# Mutating a minibinder against a bacterial DUF885 domain-containing protein

Target, a DUF885 domain-containing protein: MIDEGFGGAAPNAKPSEDEIQRAAKYRMVQAQAAMLRLCRLCVSIKMHTQGMSVEDATKFFQENCFMEEKPARAEAMRGTFDLAYGNYSLGKLEILKLRADYQAQEGDKFSLKKFHDELLNHGMLPIRLLREVMLKDKAKWDEVL

Starting binder: MLTPEEVVKFIMENSSDPPDALEFFLDILDERGDDLSPEEILELVEAFLKSVRTYYPYLKRRQ

Backbone model:
């Protein structure tokens, strides 16, 4: 993929300071939304399997997702009835395990860039097959998680 | 099998800022969450939230 900007007489595509600040703000908004998903996941599990009260869930949102009391209480109340509230998957944990095993294999030659390049070169393979192509030790192939 | 603490340490050591770390962790959750027990998911997510609070304390403010 060619994603270089311009280098000629035309205006440079480099972002202004305002554009950099707006992108950072947008990323933080996205991060805050992601934090909310994680808090919902925990509260959903705690309420439905461990008896967490609405009051304790409110505190959980305040402490872990930095929410004001009123919005936190609204999220806690929603957790009592919304079955889809906390659904998530951990599919990338297998990638994390693969990376750890790859790093152990490569030792001083490991780099994050190299790992990501290897992963991208093989495309959307099932994790078990990625382990076969990236790890030399056959004993590690089935240890997907 | 990696422990929750090992997974989170790996994510934090390989992320440049909170959005990066959260995106990585969420991708992992989205891909494999259905394969873990509720207890395993809870341990993992709480370990991650604790690390976010430790590595990025400025997020404790109303943001």
């Amino acid at each position: 993929m060619i994603d270089e900007g311009f280098g000629g007489a035309a205006p440079n595509a480099k972002p202004s300071e305002d554009e950099i600040q707006r992108a950072a703000k947008y990323r933080m908004v996205q991060a805050q939304a992601a934090m909310l998903r994680l808090c919902r996941l925990c509260v959903s599990i705690k309420m439905h399997t461990q008896g967490m009260s609405v009051e304790d869930a409110t505190k959980f949102f305040q402490e872990n997702c930095f929410m004001e009391e009123k919005p936190a209480r609204a999220e806690a109340m929603r957790g009592t009835f919304d079955l889809a509230y906390g659904n998530y998957s951990l599919g990338k944990l297998e990638i994390l395990k693969l990376r750890a095993d790859y790093q152990a294999q490569e030792g001083d030659k490991f780099s994050l860039k190299k790992f990501h390049d290897e992963l991208l070169n093989h495309g959307m393979l099932p994790i078990r097959l990625l382990r076969e192509v990236m790890l030399k030790d056959k004993a590690k192939w089935d240890e997907v998680l | 099998m990696l422990t929750p603490e090992e997974v989170v340490k790996f994510i934090m050591e390989n992320s440049s800022d909170p959005p990066d770390a959260l995106e990585f962790f969420l991708d992992i959750l989205d891909e494999r969450g259905d394969d873990l027990s509720p207890e395993e998911i809870l341990e993992l997510v709480e370990a991650f939230l604790k690390s976010v609070r430790t590595y990025y304390p400025y997020l404790k403010r109303r943001q």

All structures and binding outcomes here are computer predictions rather than measurements.

## V7I/L36M

V7I/L36M probably makes no difference to binding. Binder Val7 rests against target Leu93, whereas Ile7 has no steady partner. Binder Leu36 contacts target Leu90, while Met36 only grazes target Leu96 as the binder shifts position. The starting design remains the reference, meaning the best design so far, on which each variant is built.

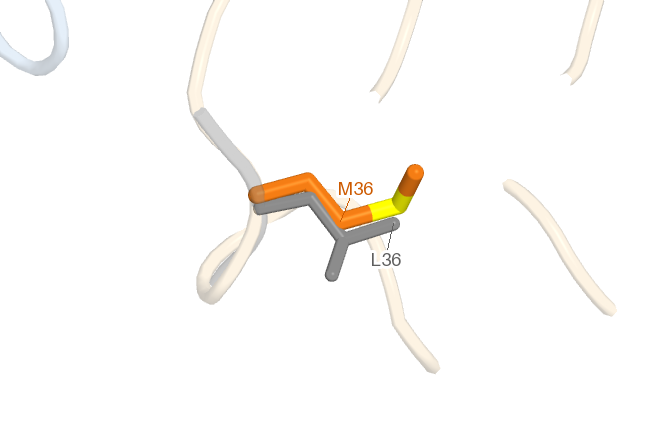
L36M, with the old binder laid onto the new pose, the old side chain gray and the new one orange; target residues, blue in close-ups, are too distant to appear here. Only one of the repeated predictions is pictured each time, with dashes for its possible hydrogen bonds; the description keeps to bonds found in a majority of the models.

## V45S/Y58L

With V45S/Y58L, the binder is expected to bind the target better. In binder helix 3, Val45 lies against target Leu38 and Cys42; the smaller Ser45 just brushes these and target Leu41. Neither tyrosine nor leucine at loop position 58 makes a steady contact.

The binder moves, bringing its Leu49 to target Cys39 and its Asp34 to target Lys92, while its Arg53 gains a hydrogen bond to the backbone of target Glu63. A smaller residue at 45 may allow this reseating, but neither mutation is tested alone. Both are carried forward.

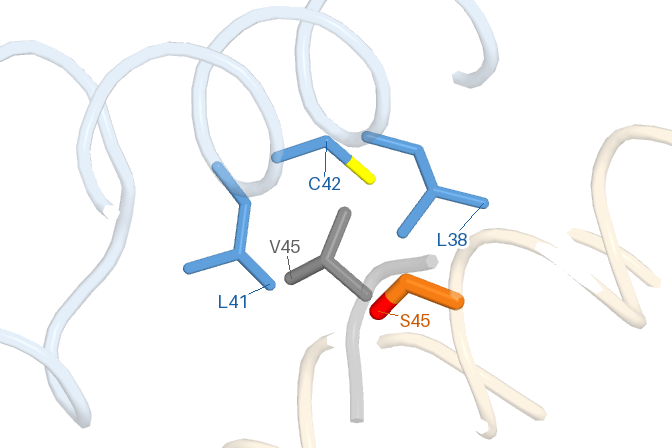
V45S beside target Leu38, Leu41 and Cys42.

## E23Y/L49H

According to the prediction, the E23Y/L49H variant binds worse than the reference. Binder Glu23 forms a salt bridge with target Arg37, and binder Leu49 nestles against target Leu38, Cys39 and Phe60. The variant cannot be placed reliably, so its contacts are unknown. Removing the charge or putting a polar histidine in a hydrophobic patch could each be responsible. Neither mutation is kept.

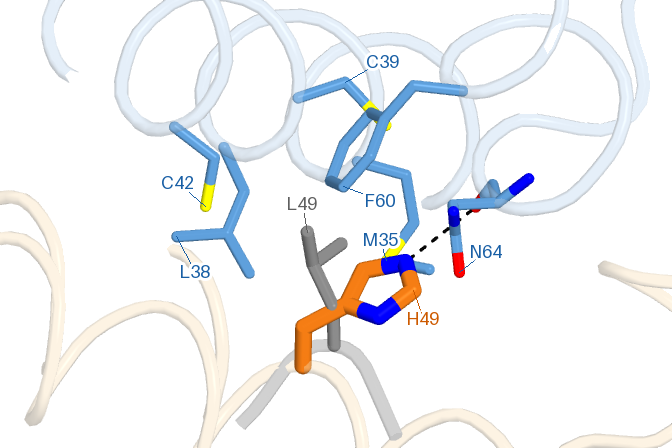
L49H among target Met35, Leu38, Cys39, Cys42, Phe60 and Asn64.

## P38A/I41F

The binder bearing P38A/I41F is predicted to engage the target less tightly than the reference does. In binder helix 3, Pro38 skims target Ile45, and Ile41 fits against target Leu41 and Ile45. No dependable arrangement emerges for the variant. The phenylalanine ring may be too bulky here, though losing the proline could also matter. The pair is dropped.

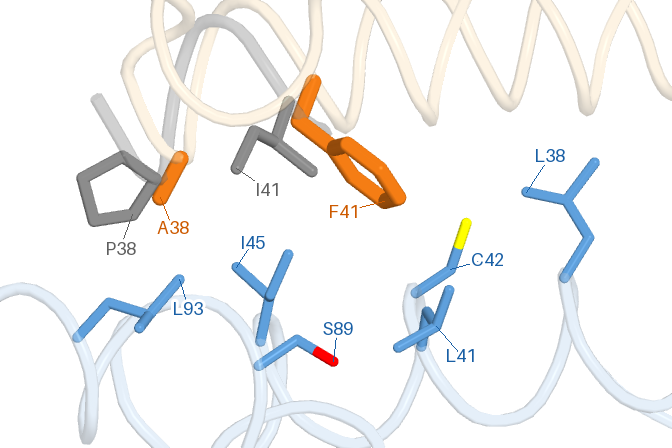
P38A/I41F with nearby target residues, including Leu41, Ile45 and Leu93.

## F48Y

The modelled complex with F48Y is likely no different in strength from the reference complex. Either ring at this helix 3 position lies against target Leu38. Binder Leu49 and Arg53 gain contact with target Met35, while binder Pro19 and Leu26 lose some packing, so the changes may offset each other. Phe48 stays.

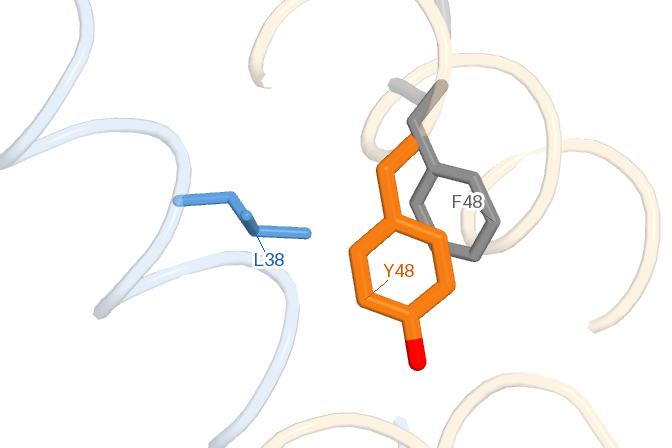
F48Y next to target Leu38.

## R53K

R53K is predicted to improve binding. Arg53, in binder helix 3, hydrogen-bonds to target Asn64 and the backbone of Glu63, and leans on target Phe66. Lys53 keeps the Asn64 bond and the Phe66 contact, and trades the Glu63 bond for packing against Asn64.

The slimmer lysine may fit this partly polar site more snugly, even though binder Asp34 loses a salt bridge to target Lys92. This variant becomes the reference.

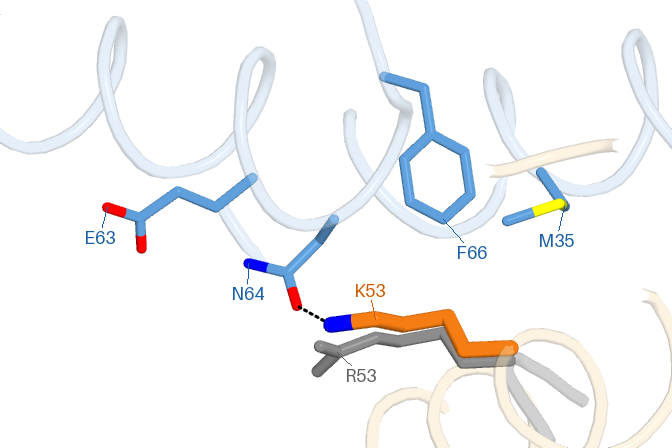
R53K with target Met35, Glu63, Asn64 and Phe66.

## D34P/R62M

If D34P/R62M is made, the binder is expected to bind worse. In binder helix 2, Asp34 contacts target Lys92 and Leu93; Pro34 meets target Leu96 instead. Binder Met62 reaches target Met28 and Gln32, where Arg62 has no steady partner, but binder Asp30 loses its salt bridge to target Arg37. Proline lacks a backbone hydrogen-bond donor and may distort the helix, although its effect is not isolated. The reference stands.

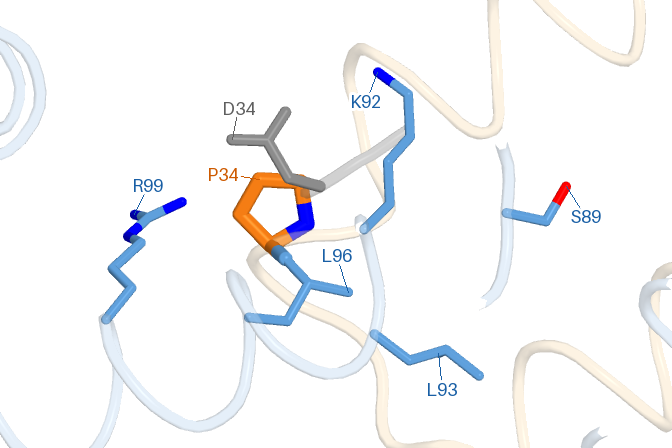
D34P near target Ser89, Lys92, Leu93, Leu96 and Arg99.

## L26F/R61M

The prediction has the L26F/R61M variant binding better than the reference. Leu26, in binder helix 2, touches target Ala34 and Arg37, whereas Phe26 spans target Arg37, Leu38 and Asn87. In the binder's tail, Arg61 has no steady contact, and Met61 only grazes target Gln32 and Phe66.

Binder Asp34 regains its salt bridge to target Lys92, while binder Asp30 loses polar contacts. The broad aromatic face is a plausible source of the gain, but the credit belongs to the pair. Both enter the reference.

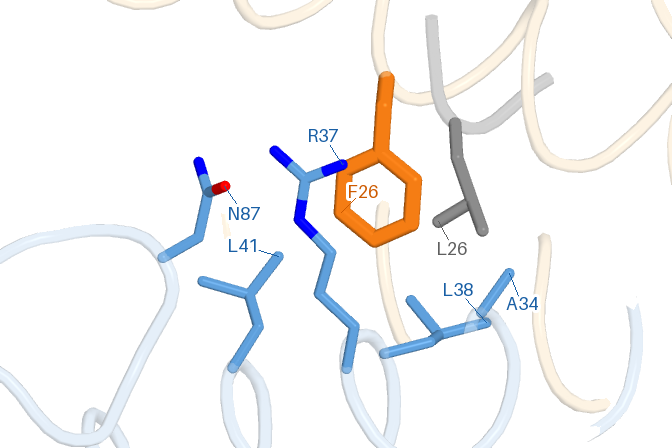
L26F among target Ala34, Arg37, Leu38, Leu41 and Asn87.

## L58F

The binder bearing L58F is computed to engage the target about as tightly as the reference does. Binder loop residue Leu58 now rests on target Met28, and Phe58 does the same. The larger side chain finds no further partner, which may be why it adds nothing. Leu58 is retained.

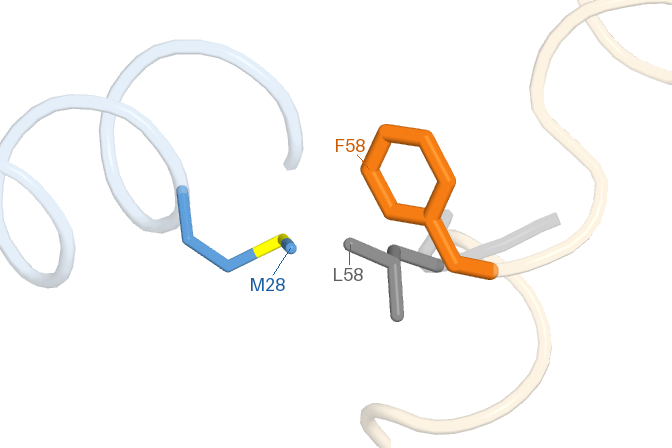
L58F beside target Met28.

## F48Y on the current reference

With F48Y, the modelled complex is likely far looser than with the reference. Binder residue 48 still contacts target Leu38, and contacts even appear elsewhere, including a salt bridge from binder Asp20 to target Arg27. The contacts do not explain the loss.

The same mutation is neutral before R53K and L26F/R61M are present. Perhaps binder Phe26, which also lies on target Leu38, leaves less room for the hydroxyl. A mutation's effect can depend on its background. Phe48 stays.

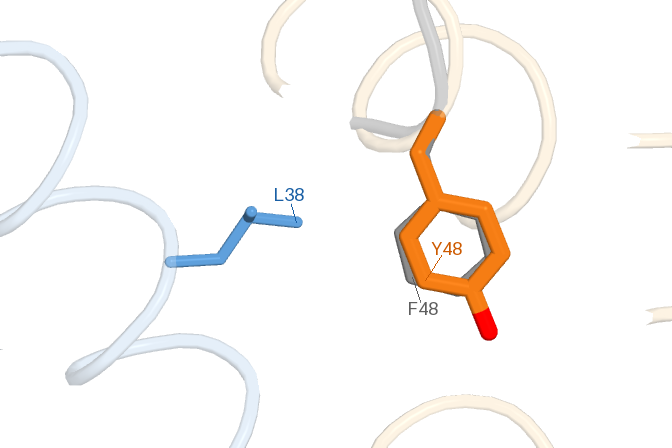
F48Y with target Leu38.

## K60F

K60F probably leaves binding unchanged. Lys60, in the binder's tail, lies against target Phe66; phenylalanine keeps that contact and also reaches target Met35 and Asn64. Wider contact brings no predicted benefit here, and the mutation is not adopted.

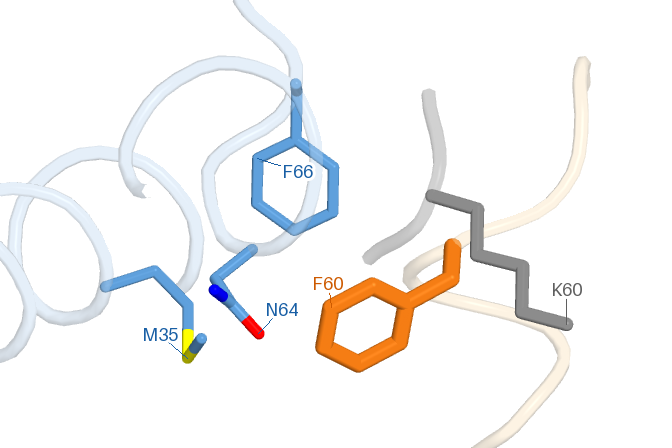
K60F near target Met35, Asn64 and Phe66.

## R62N

With R62N, the binder is expected to bind about equally well. In this reference, binder Arg62 forms a salt bridge with target Glu68, while Asn62 merely brushes target Met28 and Gln32. An ion pair so near the chain's end may be too mobile to contribute much. Arg62 remains.

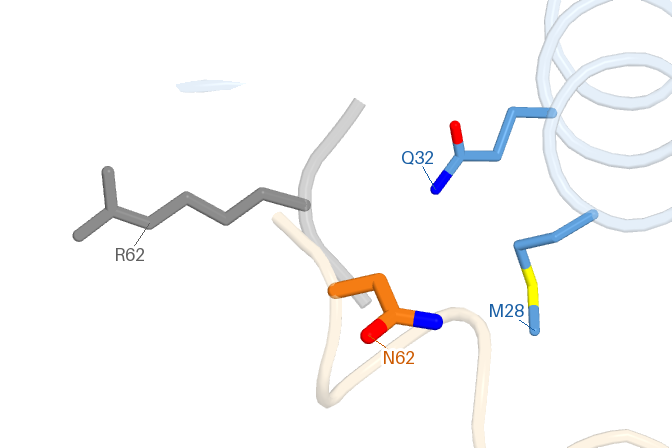
R62N with target Met28 and Gln32, the old binder laid onto the new pose.

## S45M/M61N

According to the prediction, the S45M/M61N variant binds far worse than the reference. Binder Ser45 now sits against target Leu41, and binder Met61 lightly touches target Gln32 and Phe66. The variant's placement is too uncertain to assign contacts. A long methionine at 45 may hold helix 3 away from the target, consistent with the earlier gain when serine arrives, though M61N could contribute. Both are discarded.

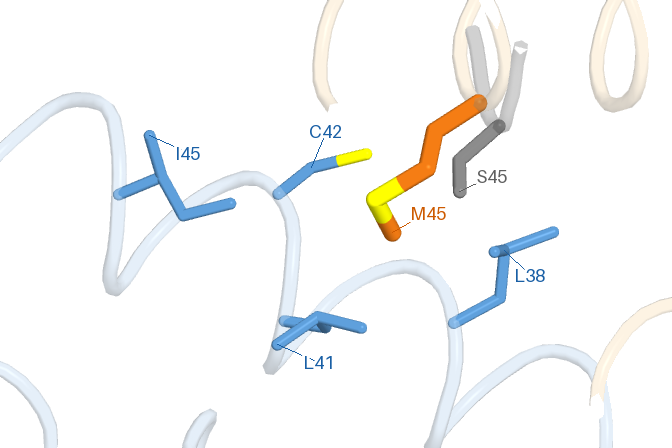
S45M among target Leu38, Leu41, Cys42 and Ile45.

## D20R/I41V

The binder bearing D20R/I41V is predicted to engage the target far less tightly than the reference does. Binder Asp20 lies near target Arg27, so Arg20 brings like charges together. Binder Ile41 contacts target Leu41, Ile45 and Tyr88, of which the shorter valine retains only Ile45. The salt bridge from binder Asp34 to target Lys92 also disappears. Repulsion and thinner packing may both count, and neither mutation is kept.

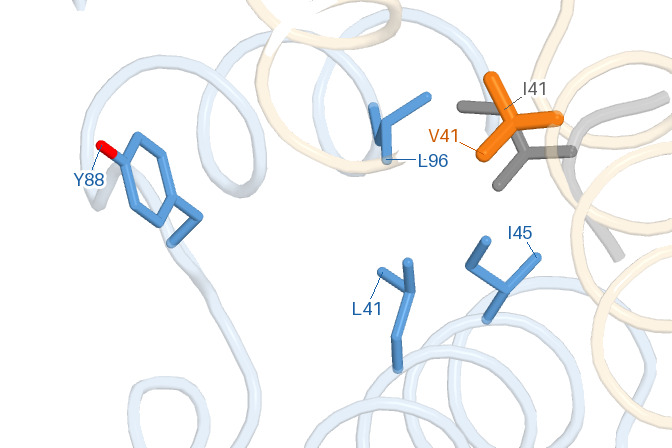
I41V with target Leu41, Ile45, Tyr88 and Leu96.

## D34R/F48L

The computed complex with D34R/F48L is likely looser than the reference complex. Binder Asp34 pairs with target Lys92 and has a backbone hydrogen bond with target Arg99; Arg34 holds no steady contact. Binder Leu48 still meets target Leu38, but the binder shifts. A positive charge plausibly suits this basic patch poorly, though the lost ring at 48 may also matter. The reference is unchanged.

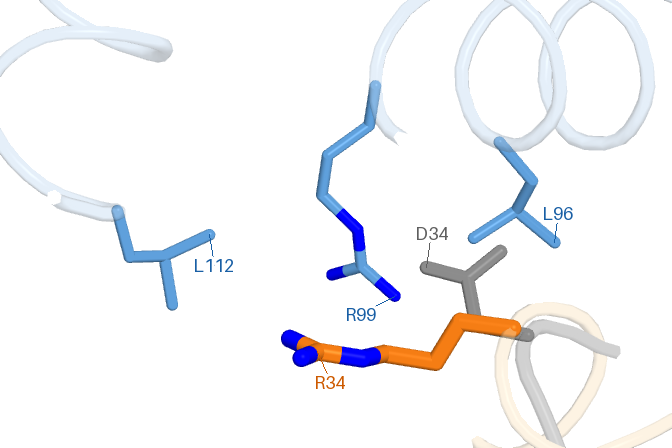
D34R with target Leu96, Arg99 and Leu112, the old binder laid onto the new pose.

## P19L

P19L probably improves binding, according to the model. Near the start of binder helix 2, Pro19 contacts target Arg27 and Ala31; Leu19 keeps both and adds target Gln30. Binder Pro18 also settles against target Met28 and Ala31, and binder Asp20 forms a salt bridge with target Arg27. A longer side chain and a less constrained backbone may seat this end of the helix better. The mutation joins the reference.

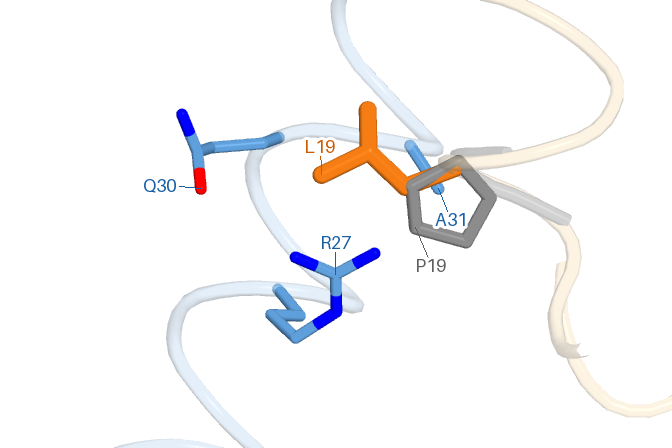
P19L beside target Arg27, Gln30 and Ala31.

## M61L

If M61L is made, the binder is expected to bind about as well as the reference. In the binder's tail, Met61 skims target Gln32, and Leu61 forms a backbone hydrogen bond with it. Binder Asp35 gains a salt bridge to target Arg99. These contacts may be too peripheral to matter, and Met61 stays.

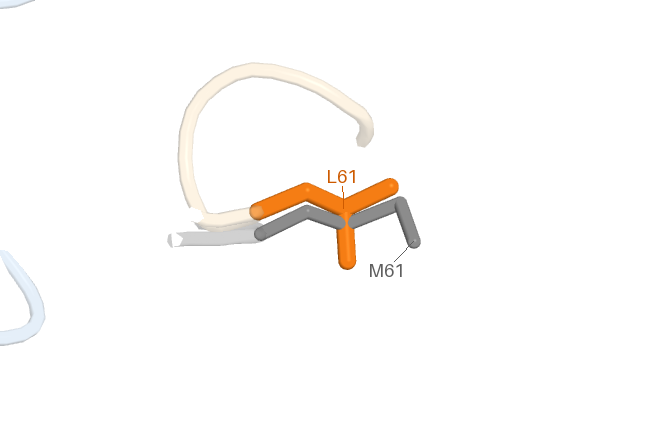
M61L, with no target residue close enough to be drawn.

## The design carrying P19L/L26F/V45S/R53K/Y58L/R61M

The best design overall is the reference established by P19L. It is predicted to bind far better than the starting binder, and its interface is modelled with confidence.

Final binder: MLTPEEVVKFIMENSSDPLDALEFFFDILDERGDDLSPEEILELSEAFLKSVKTYYPLLKMRQ

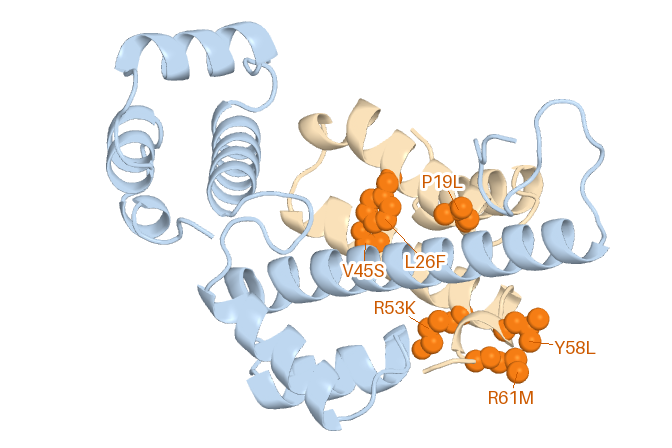
The final complex, with the target pale blue, the binder pale orange and side chains that differ from the start as orange spheres.

## What this target wants from a binder

The predictions favor a hydrophobic face on binder helices 2 and 3 that covers target Ala31, Met35, Leu38, Leu41 and Ile45. Binder Leu22, Phe25, Phe26, Ile41, Leu42, Phe48, Leu49 and Val52 supply it, and Leu19 extends it toward target Gln30. Within this face, an aromatic ring at 26 and a small residue at 45 appear preferable, although both inferences come from paired mutations.

Around that face, the predictions favor complementary polar groups: binder Asp17 and Asp20 against target Arg27, binder Asp34 against target Lys92, and binder Glu46 against target Lys46. At binder position 53, lysine is preferred to arginine beside target Asn64 and Phe66. The single substitutions tried at tail positions 58, 60, 61 and 62 change little.

The predictions argue against tyrosine at binder position 48 once the binder carries R53K and L26F/R61M. With less certainty, because each comes with another mutation, they also disfavor arginine at 20, tyrosine at 23, proline or arginine at 34, valine or phenylalanine at 41, methionine at 45 and histidine at 49.